# A nanobody against a Lactococcus NAD(P)H-binding protein

## The starting interface

The target was an NAD(P)H-binding protein from Lactococcus, possibly a single domain of it, and the binder was a 121-residue nanobody. All structures and outcomes were computed, not measured by experiment.

Target: MKIFIVGSTGRVGKSLLKSLSTTDYQIYAGARKVEQVPQYNNVKAVHFDVDWTPEEMAKQLHGIDAIINVSGSGGKSLLKVDLYGAVKLMQAAEKAEVKRFILLSTIFLFNQKNGLVPALMH

Starting design: QVQLVESGGGSVQAGGSLRLSCAASGYTDSILFMAWFRQAPGKGDERVAVIETGDGYTNYADSVKGRFTISQDNAKNTVYLQMNSLKPEDTALYYCASLSPEDLYRNALNWGQGTQVTVSS

Modelled complex:
């Protein structure tokens, strides 16, 4: 299973990479400055910029099974949704035929006790 | 796995105060966020407060800003909800939630069972 991380150099991103480093998943850690990505055996740092066009982003997302977006998770209102940036990344995921998309900023808005968040899964 | 146990619920008169606790146990060293939610009779879940455990950033529902405070115990994996100036509309089942990195992949929060708060006139 190939997982692409957006926001790899923030606190949440680094903690997520550490947790995933003990799995058999192939992890692609997107970052503007790849040298800032923590190094683990199953983690490959990939140059990636959320300011790119959806078409440019999609080139890095081909063959990815799931995207986890934790960008914007440090220092600011990480629980507020950047709808414009989220839509661009979802468009890139659609173009690359990525079927699973997880957005940190919405998990607290749409998650309910015993509820599902199907739109974020498909 | 993370298990969450809420405590500190009860009955209080309007204008009173109450402090809720949420004790986390199990694999707690990687918890990223802790939160309080509430469910009032006939209503859906409301996110009351969230804390980012690393940086200490907090976010509150508008309905509780200035009255409620979420905090964490540096010595334990416990979060608190200090509730001041309580109103009858604060009456609800209060439950905590946690988010660890594996919960991000599962796209779901980890939930406690809840503690009842009743505010009477």
């Amino acid at each position: 299973m190939k997982i692409f991380i957006v926001g790899s150099t923030g606190r949440v991103g680094k903690s997520l990479l550490k947790s995933l480093s003990t799995t058999d998943y192939q992890i692609y850690a997107g970052a503007r400055k790849v040298e800032q990505v923590p190094q683990y055996n199953n983690v490959k740092a990939v140059h990636f910029d959320v300011d790119w066009t959806p078409e440019e982003m999609a080139k890095q997302l081909h063959g990815i099974d799931a995207i986890i977006n934790v960008s914007g998770s440090g220092g600011k209102s990480l629980l507020k949704v950047d709808l414009y940036g989220a839509v661009k990344l979802m468009q890139a995921a659609e173009k690359a035929e990525v079927k699973r998309f997880i957005l940190l900023s919405t998990i607290f808005l749409f998650n309910q006790k015993n509820g599902l968040v199907p739109a974020l899964m498909h | 796995q993370v298990q969450l146990v809420e405590s500190g619920g009860g009955s209080v008169q309007a204008g009173g105060s109450l402090r809720l606790s949420c004790a986390a146990s199990g694999y707690t060293d990687s918890i990223l966020f802790m939160a309080w939610f509430r469910q009032a009779p006939g209503k859906g879940d409301e996110r009351v407060a969230v804390i980012e455990t690393g940086d200490g950033y907090t976010n509150y529902a508008d309905s509780v800003k200035g009255r409620f405070t979420i905090s964490q115990d540096n010595a334990k994996n416990t979060v608190y909800l200090q509730m001041n100036s309580l109103k009858p509309e604060d009456t609800a089942l209060y439950y905590c939630a946690s988010l660890s990195p594996e919960d991000l992949y599962r796209n779901a929060l980890n939930w406690g069972q809840g503690t009842q708060v009743t505010v009477s006139s």

Residues are numbered sequentially along each chain, not by an antibody scheme. Phe33 of CDR1 rested against target Val12, Leu78, Leu104 and Phe108, while Glu52 of CDR2 formed a salt bridge with target Arg11. CDR3 reached from the helix carrying target Leu16 to Tyr25, Ile102 and Asn111, and the framework met target Asn111 through Lys113.

Each variant was built on the best design so far, called the template, and compared with it.

## CDR2 and CDR3

Following E52L and Y57L, the complex was predicted to be far less stable. In CDR2, Glu52 had paired with target Arg11 and Tyr57 had touched target Gly75. Leucine cannot form that salt bridge, but no reliable pose emerged to show what either replacement did.

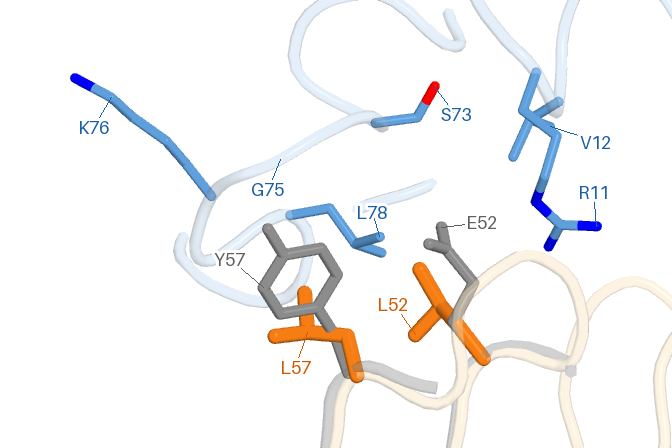
E52L and Y57L overlaid on the template's pose near target Arg11 and Gly75, with old side chains gray, new ones orange and target residues blue. Only one of the repeated predictions is pictured each time, with dashes for its possible hydrogen bonds; the text follows the consensus of the predictions, so the two can differ.

With G54D and Y105F, the binder's predicted affinity fell. Asp54 formed a salt bridge with target Arg11, which glycine had only grazed. In CDR3, Phe105 kept the tyrosine's contact with target Tyr25, added Ile3 and made a backbone hydrogen bond to Arg100. However, binder Glu52 stopped packing against target Arg11 and Phe33 left target Val12. Two nearby acids may have competed for one arginine.

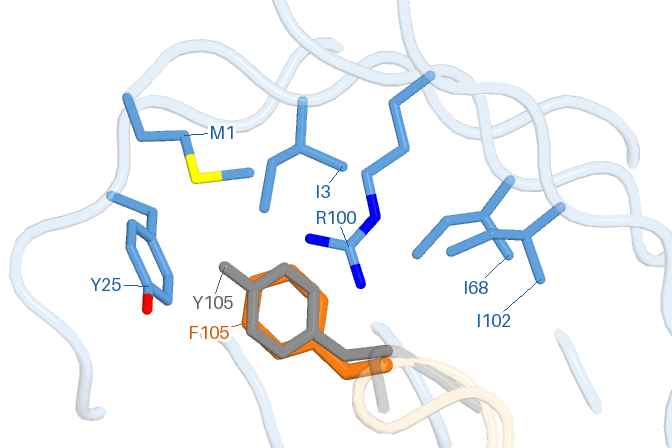
Y105F among target Ile3, Tyr25, Arg100 and Ile102.

When the binder took on Y57E and L99F, its modelled engagement was severely impaired. Tyr57 had lain against target Gly75, and Leu99 of CDR3 against target Ile107 and Phe108. Either the new charge or the bulkier ring could have interfered, but no dependable pose was obtained.

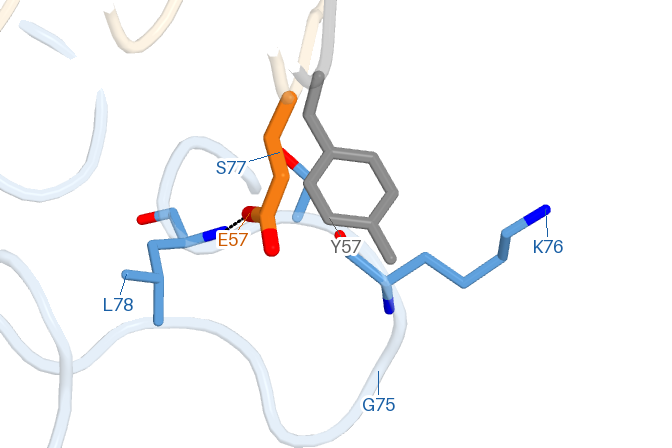
Y57E beside target Gly75, Lys76 and Leu78.

The binder bearing E52L and Y105F was predicted to stick better than the template, and it became the new template. Leu52 gave up the salt bridge but lay along target Arg11, Val12 and Ser15, while binder Asp55 took over the charge pairing. Phe105 extended beyond target Tyr25 to Met1, Ile3, Arg100 and Ile102, a largely nonpolar patch that plausibly suited a ring without a hydroxyl. Both replacements had appeared in losing pairs, so their context evidently mattered.

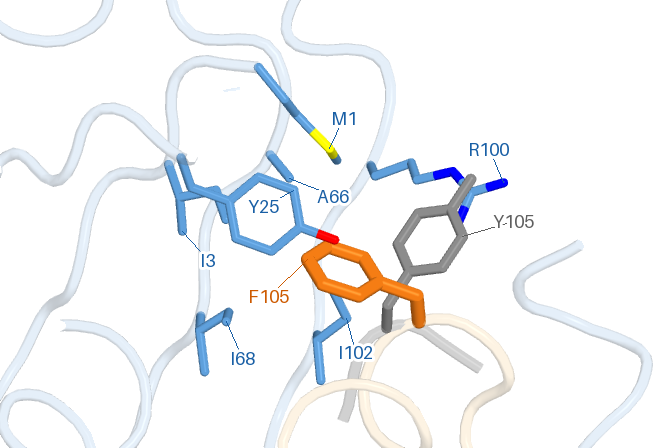
Y105F near target Met1, Ile3, Tyr25 and Ile102, with the old binder overlaid on the new pose.

The L104F and F105W variant was a weaker predicted binder than the template. Phe104 kept the leucine's contacts with target Ile68 and Ile102 and added Ala66, but Trp105 retained only target Met1 and Arg100. The pose shifted, separating binder Phe33 from target Val12 and Leu52 from target Arg11. The two enlarged side chains probably overfilled this region.

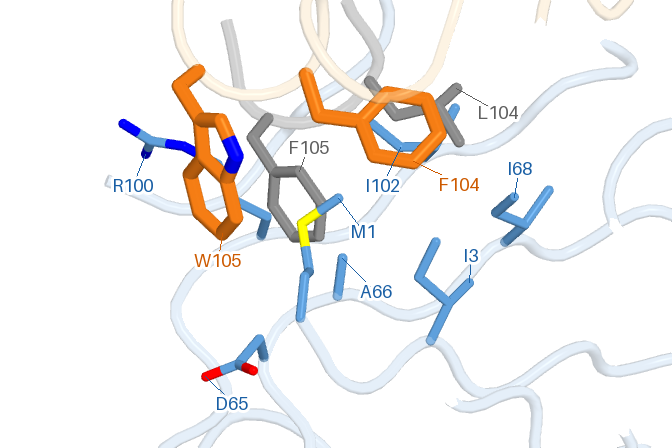
L104F and F105W near target Ile68, Arg100 and Ile102, with the old binder overlaid on the new pose.

## The target's first helix and its strands

After L32R and P101T, the computed stability of the complex dropped sharply. Leu32 of CDR1 had covered target Ser15 and Leu16, and Pro101 of CDR3 had met target Ser19 and Leu20. Polar side chains may have suited these leucines poorly, although no credible pose was available to check.

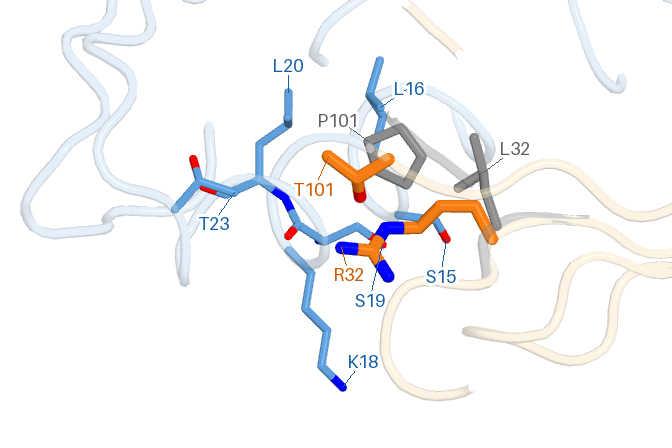
L32R and P101T overlaid on the template's pose along target Ser15, Leu16, Ser19 and Leu20.

Once the binder carried Y57L and N107E, its predicted affinity rose, and both were carried forward. Leu57 kept the tyrosine's contact with target Arg11 and added Leu78. In CDR3, Glu107 preserved the asparagine's backbone hydrogen bond to target Asn111, while its longer, charged side chain lay against Ile102 and formed a salt bridge with Arg100. The template now held both Leu52 and Leu57, the pair that had fared badly in the starting background.

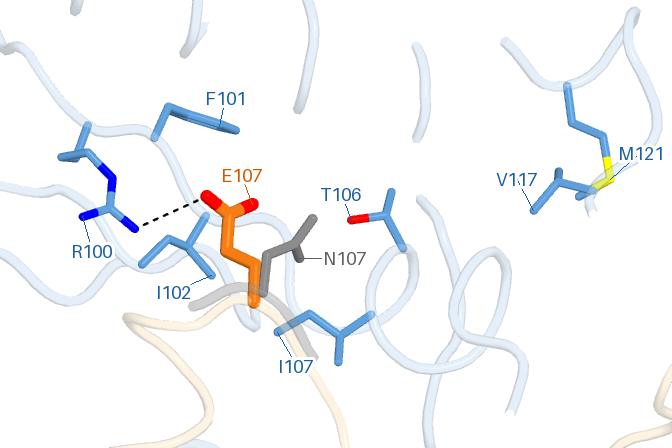
N107E beside target Arg100, Ile102 and Ile107.

With E107Y and L109T in CDR3, engagement was expected to be greatly impaired. Tyr107 touched only target Val117, losing the Arg100 salt bridge and the hydrogen bond to Asn111. Where Leu109 had spanned target Ile107, Phe108 and Asn111, the shorter threonine kept just Phe108 and lost its own backbone bond to Asn111. Together these losses probably unfastened the end of the loop.

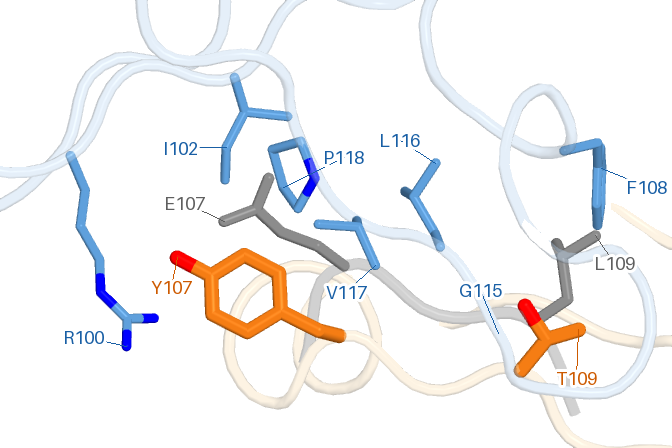
E107Y and L109T near target Arg100, Phe108 and Val117.

The binder bearing F105K and E107I was predicted to stick much worse than the template and had no well-defined pose. Lysine put a charge where Phe105 had lain among target Met1, Ile3 and Ile68, and isoleucine removed the acid facing target Arg100. Both were plausible chemical mismatches.

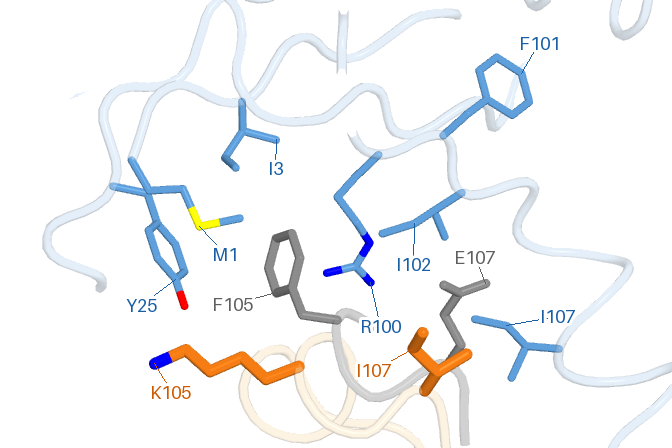
F105K and E107I overlaid on the template's pose near target Ile3, Tyr25 and Arg100.

## Around target Phe108 and Leu78

The I31A and L109Y variant was a far weaker binder in the model. Ile31 of CDR1 had only brushed target Ser19, and alanine made no lasting contact. Tyr109 packed against target Ile107 and hydrogen-bonded to its backbone, but abandoned Phe108 and Asn111. The pose moved, and binder Asp45 lost its bond to the backbone of target Lys113, suggesting that the ring fitted poorly.

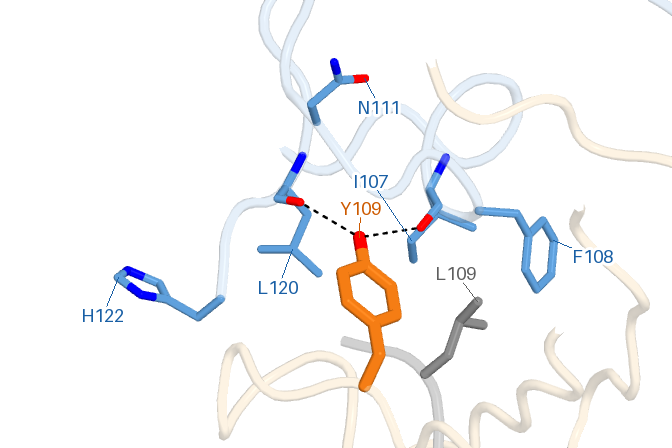
L109Y beside target Ile107, Phe108 and Asn111.

Following L99N and F105Y, the predicted complex was much less stable, with no trustworthy pose. Asparagine replaced a leucine resting on target Phe108, and tyrosine returned a hydroxyl to the patch around target Ile3. The starting design had accommodated Tyr105, so the hydroxyl alone was an unlikely explanation.

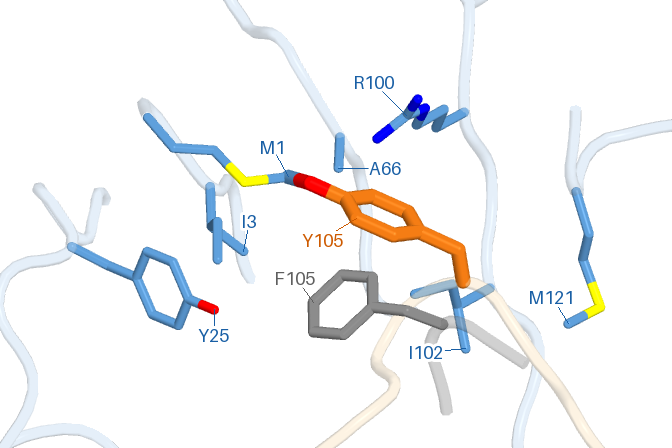
F105Y near target Met1, Ile3, Tyr25 and Ile102.

With L57Y and R106Q, computed affinity fell. Tyr57 kept the leucine's contacts with target Arg11 and Leu78 and added a hydrogen bond to the Gly75 backbone. Neither arginine nor glutamine at CDR3 position 106 touched the target consistently. The contacts did not explain the decline.

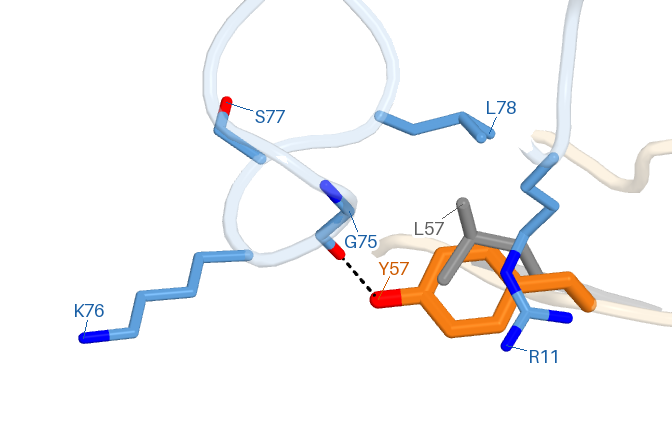
L57Y near target Arg11, Gly75 and Leu78.

When CDR1 took on L32M and F33P, predicted engagement was badly impaired and no pose could be assigned. Leu32 had met target Ser15 and Leu16, and Phe33 target Leu78, Leu104 and Phe108. Methionine was a mild change, so proline, which removes the aromatic ring and constrains the backbone, was the likelier cause.

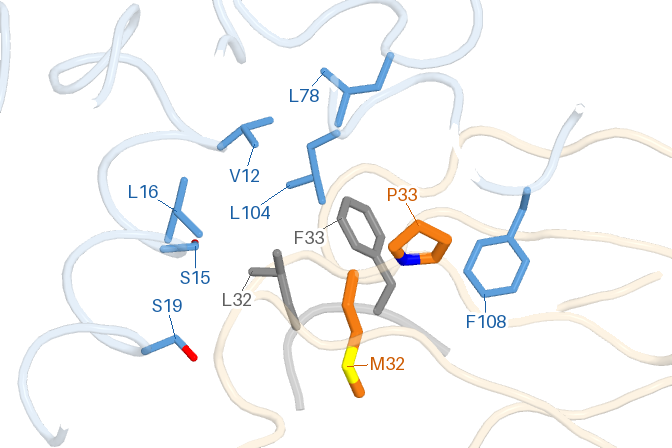
L32M and F33P near target Leu16, Leu78, Leu104 and Phe108.

## Target Arg11 and the surrounding nonpolar surface

The binder bearing D55Q and L99R was expected to stick far less well than the template. Glutamine lacked the charge with which Asp55 had paired with target Arg11, and arginine put a charge where Leu99 had met target Phe108. As with every other pair that altered Leu99, no reliable pose resulted.

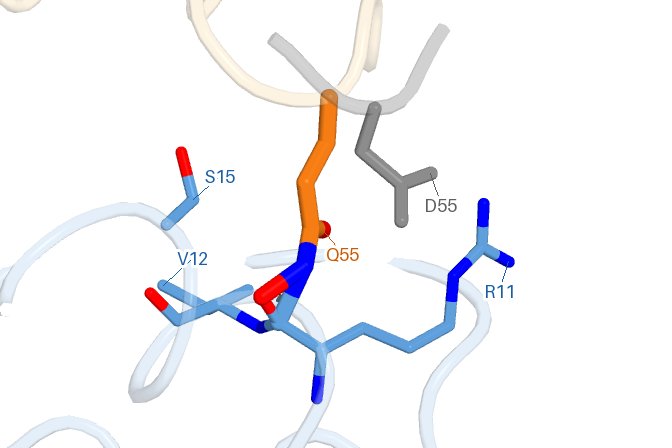
D55Q beside target Arg11, Val12 and Ser15.

The D55E and L109M variant was predicted to be a weaker binder. Glu55 preserved the salt bridge to target Arg11. Met109 kept target Phe108 and the backbone bond to Asn111, but no longer packed against Ile107 or Asn111. Leucine's branched shape may have fitted better, though the longer acid could also have contributed.

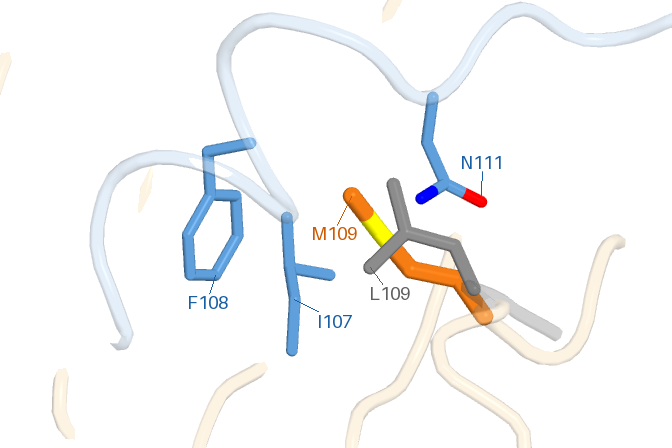
L109M against target Ile107, Phe108 and Asn111.

After F33W and F105Y, the modelled complex was far less stable and its pose uncertain. Tryptophan may have been too large for the space Phe33 occupied among target Leu78, Leu104 and Phe108. Its effect could not be separated from that of the hydroxyl added near target Ile3.

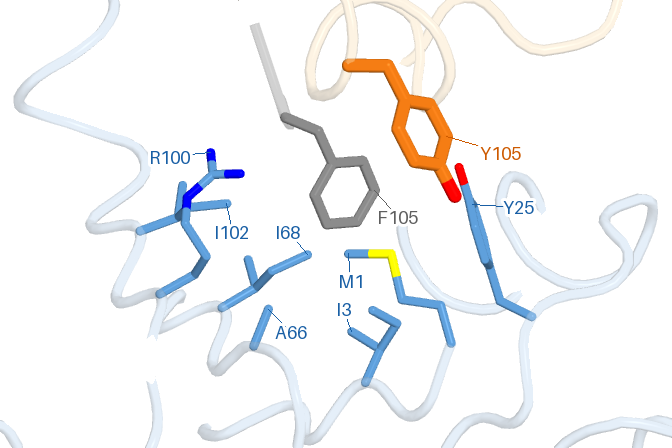
F105Y overlaid on the template's pose near target Ile3, Tyr25 and Ile68.

Once the binder carried D55I and L104M, its predicted affinity fell steeply. Met104 packed against target Leu16, Ile68 and Ile107, which the leucine had only skimmed. Ile55 still touched target Arg11 but could not form a salt bridge, and binder Val50 left target Leu78. The lost charge pair probably outweighed the added packing.

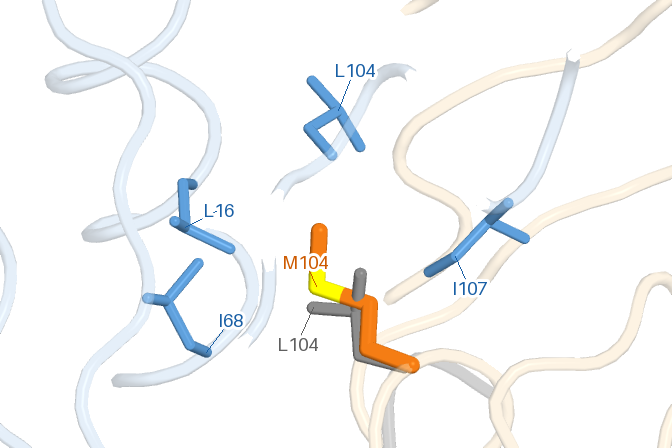
L104M among target Leu16, Ile68, Leu104 and Ile107.

With G54D and P101L, predicted engagement was enhanced, and both were kept. Gly54 had hardly reached target Ser15, whereas Asp54 hydrogen-bonded to it and formed a salt bridge with Lys18. In the earlier G54D variant, which still held Glu52, this aspartate had gone to target Arg11 instead. Leu101 kept the proline's contact with target Leu20 but not Ser19, and binder Leu104 settled against target Ile68 and Ile102. Either replacement could have driven the gain.

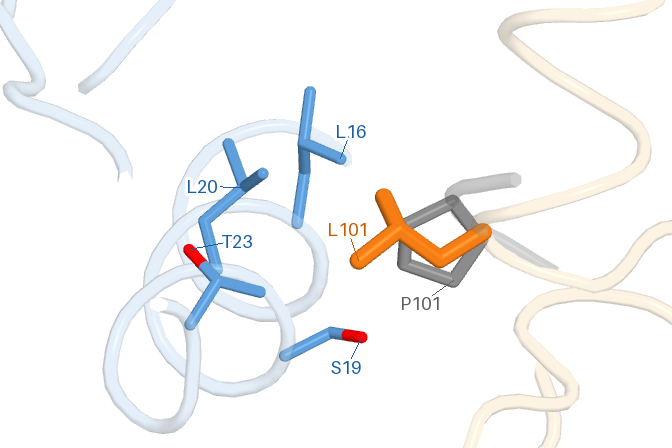
P101L near target Leu16, Ser19 and Leu20.

## The assembled interface

The best design carried E52L, G54D, Y57L, P101L, Y105F and N107E. It was predicted to bind far better than the start, and its interface was modelled with confidence.

Final design: QVQLVESGGGSVQAGGSLRLSCAASGYTDSILFMAWFRQAPGKGDERVAVILTDDGLTNYADSVKGRFTISQDNAKNTVYLQMNSLKPEDTALYYCASLSLEDLFREALNWGQGTQVTVSS

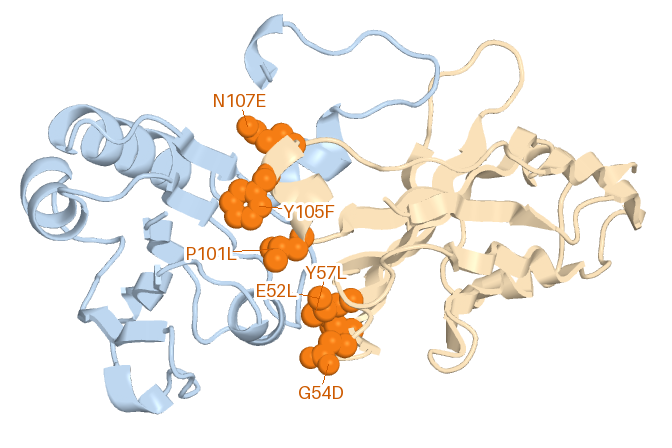
The final complex, with the target pale blue, the binder pale orange and side chains that differ from the start shown as orange spheres.

## What the target wants

Because replacements came in pairs, single-position preferences remain inferences. The predictions favored nonpolar side chains of moderate size through the center. Binder Phe33, Leu99 and Leu109 gathered around target Phe108, while Leu32 and Leu101 covered target Leu16 and Leu20. Binder Leu104 and Phe105 occupied the patch around target Ile68 and Ile102, and Leu52 and Leu57 flanked target Arg11.

The predictions also favored acids with separate partners: binder Asp55 with target Arg11, Asp54 with target Lys18, and Glu107 with target Arg100. Backbone hydrogen bonds from binder positions 107 and 109 to target Asn111, together with framework contacts to target Lys113, completed the interface.

They weighed against tryptophan at 33 or 105, proline at 33, charged side chains at 32, 99 or 105, and replacing Leu99 or Leu109. Removing the acid at 55 or 107 was also disfavored. Every replacement in the final design had appeared in a winning pair, yet several had first appeared in a losing one, so a single poor pairing was not enough to rule a residue out.